# Mutating a nanobody against a QdtA cupin protein

The target is a sugar 3,4-ketoisomerase QdtA cupin domain-containing protein from Flavobacteriaceae.

Target sequence: MTSNMGLIKGNNFTDDRGTVHFVNDFSMESVVRLYEISPKDTSIIRAWQAHKEECKWFYCTKGSFKVNVVKIDDFESPSEDLTVNSFELNASHPEVLFIPGGYANGFKAISENSKLMVFSNFGLDASKQDDYRYDTNKWIKNW

Starting nanobody, numbered sequentially along the chain: QVQLQESGGGLVQPGGSLRLSCAASGTSSRLSNMGWYRQAPGKERELVASILSARLTNYAESVEGRFTISRDNVKNTLYLQMNSLKPEDTAMYYCRDMRSLSWGQGTQVTVSS

Predicted complex (target, then binder):
């Protein structure tokens, strides 16, 4: 088993009371923390944050996001030419993006008033000790 | 408090296999958010494999395809099956419960011809 980075597909169900969005294949066994990011506007870029060990799950609850992830070769001095894997998360098409340890992530809202839910397997203290940051323009010049 | 006890280390020739065990006690009905780490002499402790659920495991590139993390929730035991061992796999191996941040005391693996 190599890498599990990628989308966990969900679906929705609509009746006269409204819609249920669900991602039943998202196992939450290891989730111990969550938070929600509401960017001020679509010009805001949050990149790059990386973890050697911490895993994260991204889920868009409103609007949409472009999410880029990069597998890191050397956390102290990552190569400039690493492959960028791009995903769109949209609240209308429920999907969870799993980002295991060893990856950097960056994202930008595509539409105004977007909200991104983030789940993690690390508590806050452990996460702070496994936090690596790189310049926003390192692997993508035009977000 | 979760207590962790590793076993199964030893001396093995290159190309050999070992199976490490980590017995957990102190109340957990499922072993999730668990990992195996190793520390070679003079190096920092590194994550080797982790298990987040029955179908969600992660591996360091250096061991991918050779090591397998698994669990037995009845025995409350975490395993690391290590195949095709190389001298660079020589290290003290630790299991960790990432939920409680508990560590085991470690088991030595030495791969030497």

All structures and binding effects here are computed, and none has been tested experimentally.

## CDR2 and CDR1 near the rim

True or false: Y59R, in CDR2, changes binding very little. False; predicted binding improves. Tyr59 only grazes the target's Met1, whereas Arg59 hydrogen-bonds to target Thr2 through its backbone. A flexible polar residue may fit beside the target's N-terminus better than an aromatic ring. This mutant becomes the parent, the best design so far, on which further mutations are made.

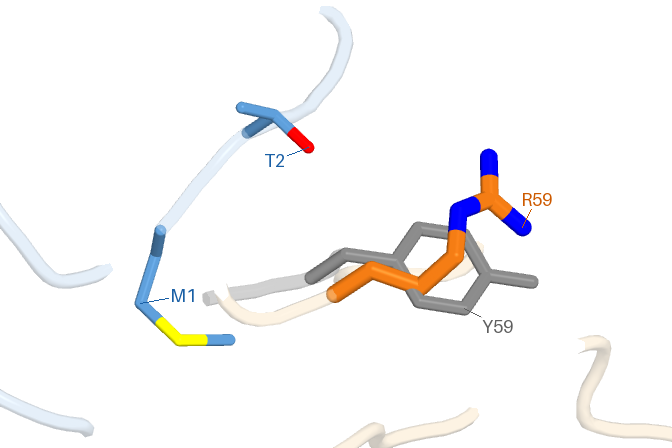
Y59R beside target Met1 and Thr2, with the old side chain gray, the new one orange and target residues blue. These views use one predicted model apiece and draw its polar contacts as dashes; the text goes by what most predictions agree on, which may be fewer bonds.

Is the nanobody a worse binder after S29N, in CDR1? No, it is predicted to bind about the same. Neither serine nor asparagine makes a lasting contact with the target, which probably explains the indifference. The parent keeps Ser29.

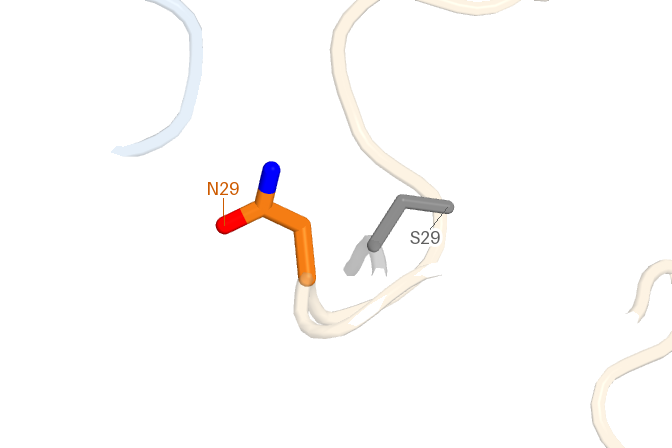
S29N, with no target residue near enough to draw.

Is T57I, in CDR2, an upgrade? No, a predicted downgrade. Thr57 brushes target Thr2 and Ser3, while isoleucine finds no stable partner. A hydroxyl may suit these polar neighbors better, though such faint contacts explain little. Thr57 stays.

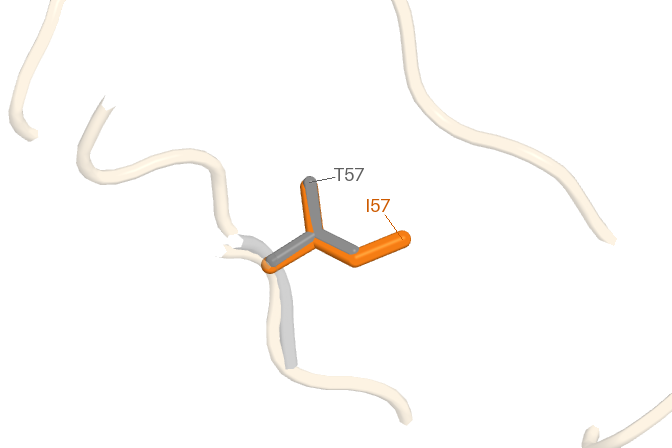
T57I, with no target residue within drawing distance.

## The loops around target Glu29 and Ser30

Do S32R and N33L together, in CDR1, make a weaker binder? Yes, a far weaker one in the prediction. In the parent, Ser32 hydrogen-bonds to the backbone of target Glu29, and Asn33 to target Ser30 and Asn121. The mutant cannot be placed reliably on the target. Arginine's bulk or the loss of asparagine's amide could disrupt this polar network, but their effects cannot be separated. Both are discarded.

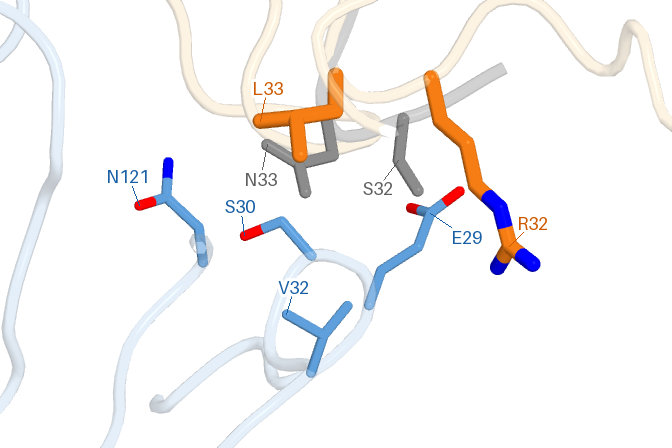
S32R and N33L with target Glu29, Ser30, Val32 and Asn121.

True or false: S32T makes little difference to binding. False; predicted binding deteriorates sharply. Thr32 still rests against target Glu29, but hydrogen-bonds to target Ser30 instead of the Glu29 backbone, and the binder's Ser53 now meets Glu29. One extra methyl group seems enough to redirect the hydroxyl in a tight site. Ser32 stays.

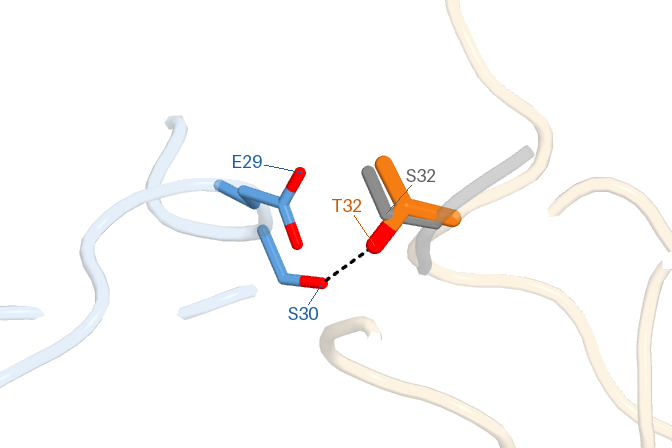
S32T beside target Glu29 and Ser30.

Does the mutant with L52R in CDR2 and R99L in CDR3 bind worse than the parent? Yes, it is predicted to bind far worse. Leu52 nestles against the target's Ser30, Cys55, Trp57, Phe98 and Asn121, while Arg99 touches target Val32 and hydrogen-bonds to the Glu29 backbone. No trustworthy binding arrangement emerges for the mutant. Pushing a charge into Leu52's largely hydrophobic site is a plausible cause, although neither mutation is tested alone. Neither is kept.

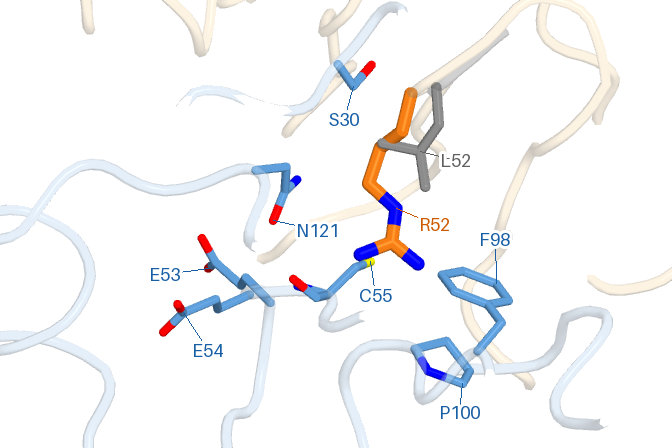
L52R laid onto the parent's pose, near target Ser30, Cys55, Phe98 and Asn121.

Is S32A in CDR1, paired with L101I in CDR3, an upgrade? No, a large predicted downgrade. Ala32 still touches target Glu29 but has no hydroxyl to bond with its backbone, and Ile101 loses leucine's slight contact with target Ala126. The binder's Leu52 also parts from target Asn121, and its Arg99 loses the bond to Glu29. The missing hydroxyl is a reasonable suspect, but L101I may contribute. The parent stands.

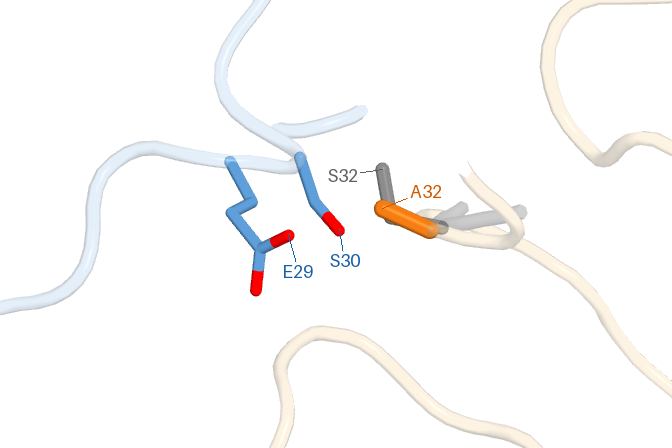
S32A beside target Glu29 and Ser30.

Does S32H make the nanobody a weaker binder? Yes, much weaker, as modeled. His32 preserves both the packing and the hydrogen bond with target Glu29. Elsewhere, binder Arg96 gains a salt bridge to target Glu53 and binder Leu101 settles against target Ala126, while the same Leu52 and Arg99 contacts disappear as in the previous mutant. The hydrogen bond alone is apparently insufficient, and the site may also need serine's small size. Ser32 remains.

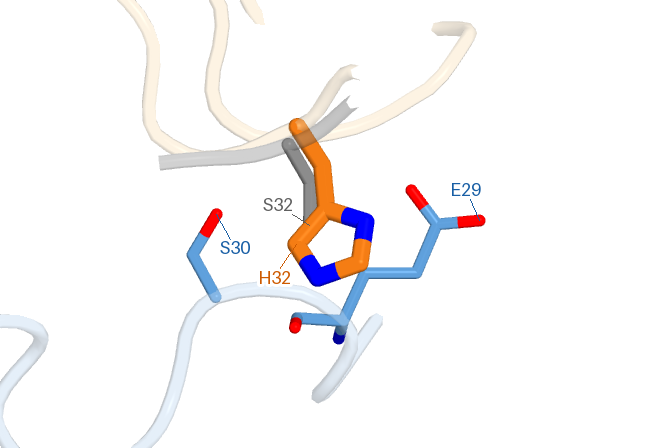
S32H beside target Glu29 and Ser30.

## Around target Phe98 and Asn121

True or false: R30Y in CDR1 with L56Y in CDR2 leaves binding nearly unchanged. False; predicted binding falls steeply. Tyr30 loses arginine's contact with target Glu29. Leu56 lies against target Asn4 and Phe98, whereas Tyr56 reaches target Ile8, Ser27 and the backbone of Asp25. New contacts appear, including a salt bridge from binder Arg55 to Asp25, but the backbones of binder Asn33 and Leu52 lose their hydrogen bonds to target Ser30. This suggests a shifted, poorer fit, which either mutation could cause. Both are dropped.

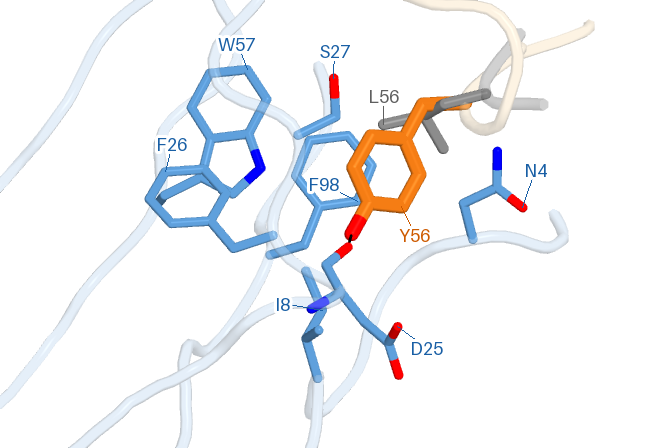
L56Y among target Asn4, Ile8, Asp25, Ser27 and Phe98.

Is the nanobody a worse binder after N58L, in CDR2? No, it is predicted to bind better. Asn58 lies against target Ser3, while Leu58 meets target Phe98 and Pro100. Covering those nonpolar rings with a hydrophobic side chain probably supplies the gain. Meanwhile, binder Ser53 picks up target Glu29, and binder Leu52 lets go of target Asn121. N58L joins Y59R in the parent.

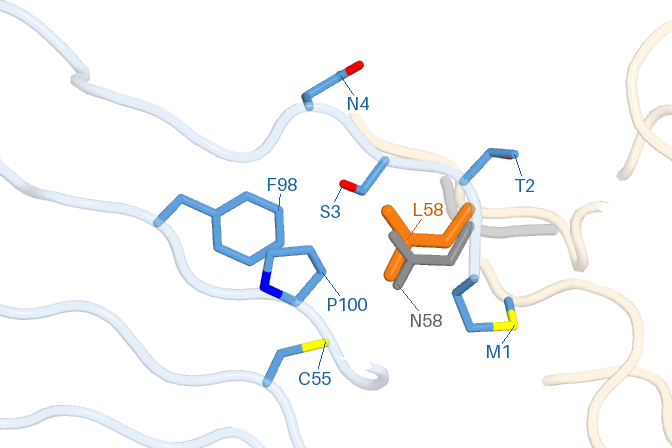
N58L near target Ser3, Asn4, Phe98 and Pro100.

Is N33T, in CDR1, an upgrade? No, a severe predicted downgrade. Asn33 hydrogen-bonds to both the backbone and side chain of target Asn121, and its own backbone bonds to target Ser30. Thr33 merely touches Ser30. Hydrogen bonds from binder Leu52 to target Ser30 and from binder Arg99 to target Glu29 also vanish. Threonine, shorter and without an amide, seems unable to bridge this site. Asn33 stays.

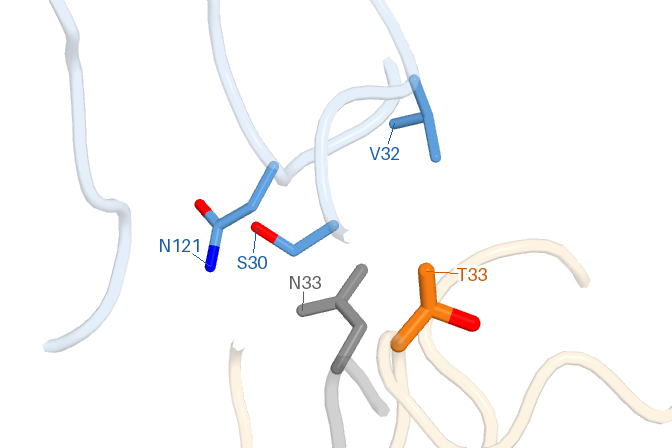
N33T with target Ser30, Val32 and Asn121.

## CDR3 beside target Val32 and Ala126

Do R99T and L101E together weaken binding? No, they are predicted to strengthen it. Thr99 keeps the contact with target Val32 while giving up arginine's hydrogen bond to the Glu29 backbone. Leu101 only skims target Ala126, and Glu101 sits just as lightly by target Gly123, Asp125 and Ala126. These contacts do not explain the gain, and neither mutation can be credited alone. Both enter the parent.

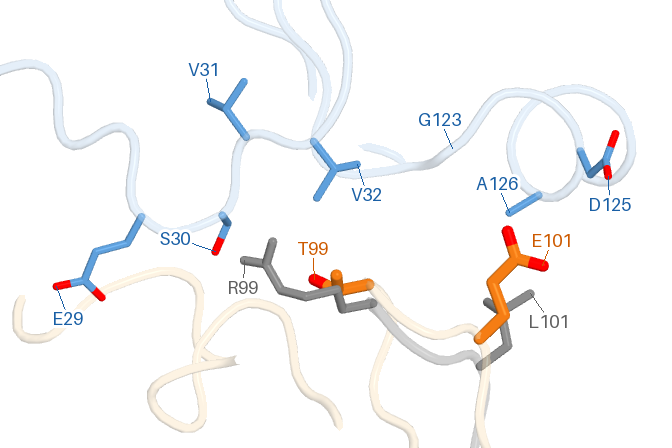
R99T and L101E with target Glu29, Val32, Gly123, Asp125 and Ala126.

## Along CDR2

True or false: S53F together with R59Y hardly alters binding. False; predicted binding deteriorates greatly. The parent's Ser53 sits against target Glu29, and its Arg59 bonds to target Thr2, but the mutant's position on the target is uncertain. The starting design formed an interface with Tyr59, so crowding by Phe53 is a plausible contributor, though it is not isolated here. Neither mutation is kept.

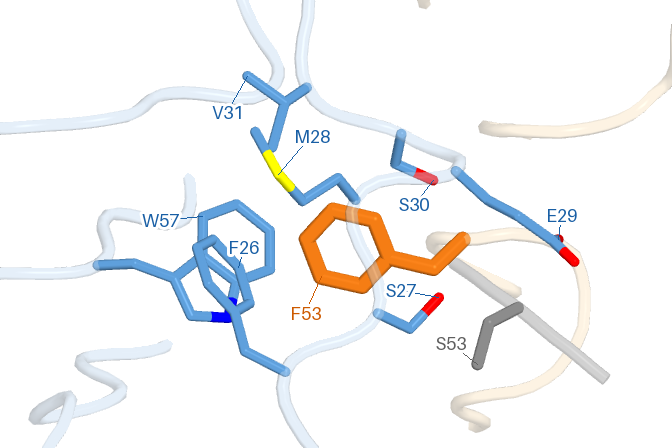
S53F laid onto the parent's pose, near target Ser27, Glu29, Ser30 and Trp57.

Does the R59E mutant bind worse than the parent? No, its predicted binding is about the same. Glu59 rests against target Thr2 without the backbone hydrogen bonds that Arg59 makes. Neither those bonds nor a positive charge therefore seems essential, and the earlier benefit of Y59R may come from exchanging a ring for a flexible polar chain. The parent keeps Arg59.

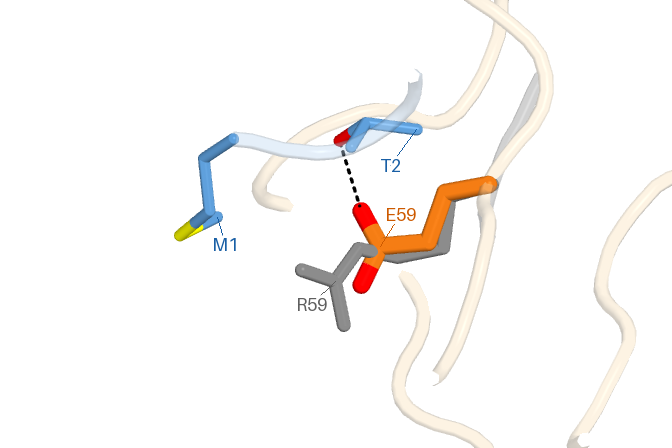
R59E beside target Met1 and Thr2.

Is L52T an upgrade? No, a major predicted downgrade. Leu52 contacts target Ser30, Cys55, Trp57 and Phe98, and its backbone hydrogen-bonds to Ser30. With threonine, no dependable complex is modeled. A shorter, more polar side chain probably cannot fill this hydrophobic site, and a need for nonpolar bulk also fits the mutant containing L52R. Leu52 stays.

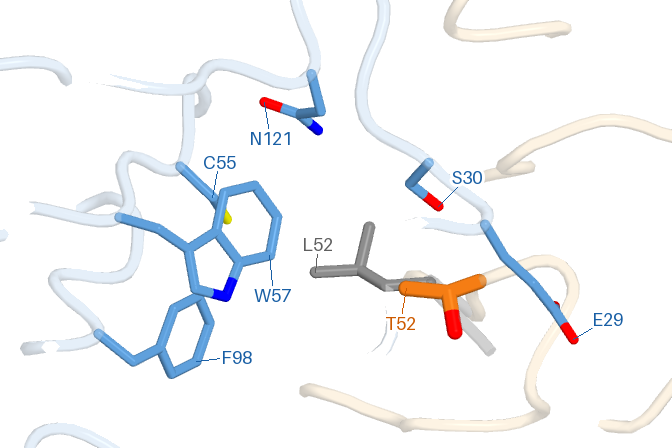
L52T laid onto the parent's pose, near target Ser30, Cys55, Trp57 and Phe98.

Do S53G and L58Y make a weaker binder? Yes, one expected to be far weaker. Gly53 retains only a glancing contact with target Glu29 and Ser30. Tyr58 leaves leucine's place against target Asn4, Phe98 and Pro100, and just brushes target Thr2 and Gly101. Binder Asn33 and Leu52 lose their backbone bonds to target Ser30, and framework Leu47 loses target Met1. Glycine may loosen the loop, tyrosine may be too large, or both. The parent is unchanged.

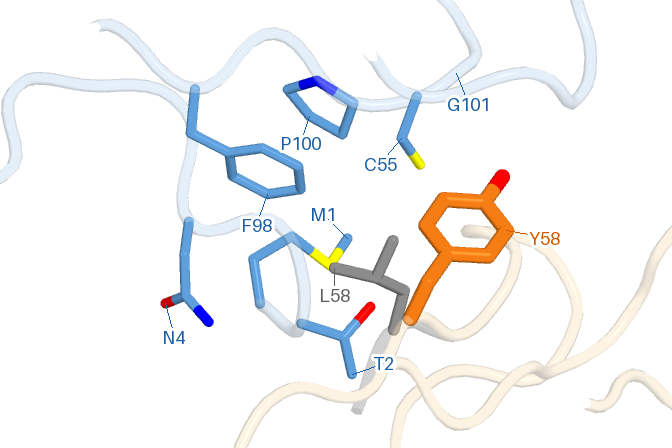
L58Y near target Thr2, Asn4, Phe98, Pro100 and Gly101.

## The whole interface

The best design carries N58L, Y59R, R99T and L101E, and is predicted to bind far better than the starting nanobody, with a confidently modeled interface.

Final sequence: QVQLQESGGGLVQPGGSLRLSCAASGTSSRLSNMGWYRQAPGKERELVASILSARLTLRAESVEGRFTISRDNVKNTLYLQMNSLKPEDTAMYYCRDMTSESWGQGTQVTVSS

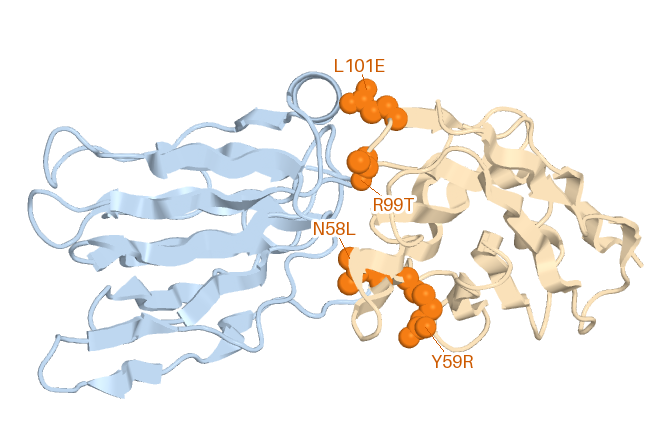
The final complex, with the target pale blue, the binder pale orange and side chains that differ from the start as orange spheres.

The predictions favor a precise polar contact next to a hydrophobic one. In CDR1, that means a small hydroxyl at Ser32 for the backbone of target Glu29, and an amide at Asn33 for target Asn121. In CDR2, it means leucines at 52, 56 and 58 around target Phe98, with Leu52 also covering Cys55 and Trp57, and Leu58 covering Pro100. Binder Tyr37 and Arg96 engage target Glu53, binder Arg71 pairs with target Glu29, and binder Glu61 with target Lys71, although no mutant tests these positions.

There is more freedom at the binder's rim: position 29 accepts serine or asparagine, 59 accepts arginine or glutamate, and Thr99 with Glu101 is favored as a pair. The predictions argue against replacing Ser32 or Asn33 even conservatively, putting a polar or charged residue at 52, or putting isoleucine at 57. Aromatic rings at 30, 53, 56 and 58 also warrant caution, though that evidence comes only from double mutants.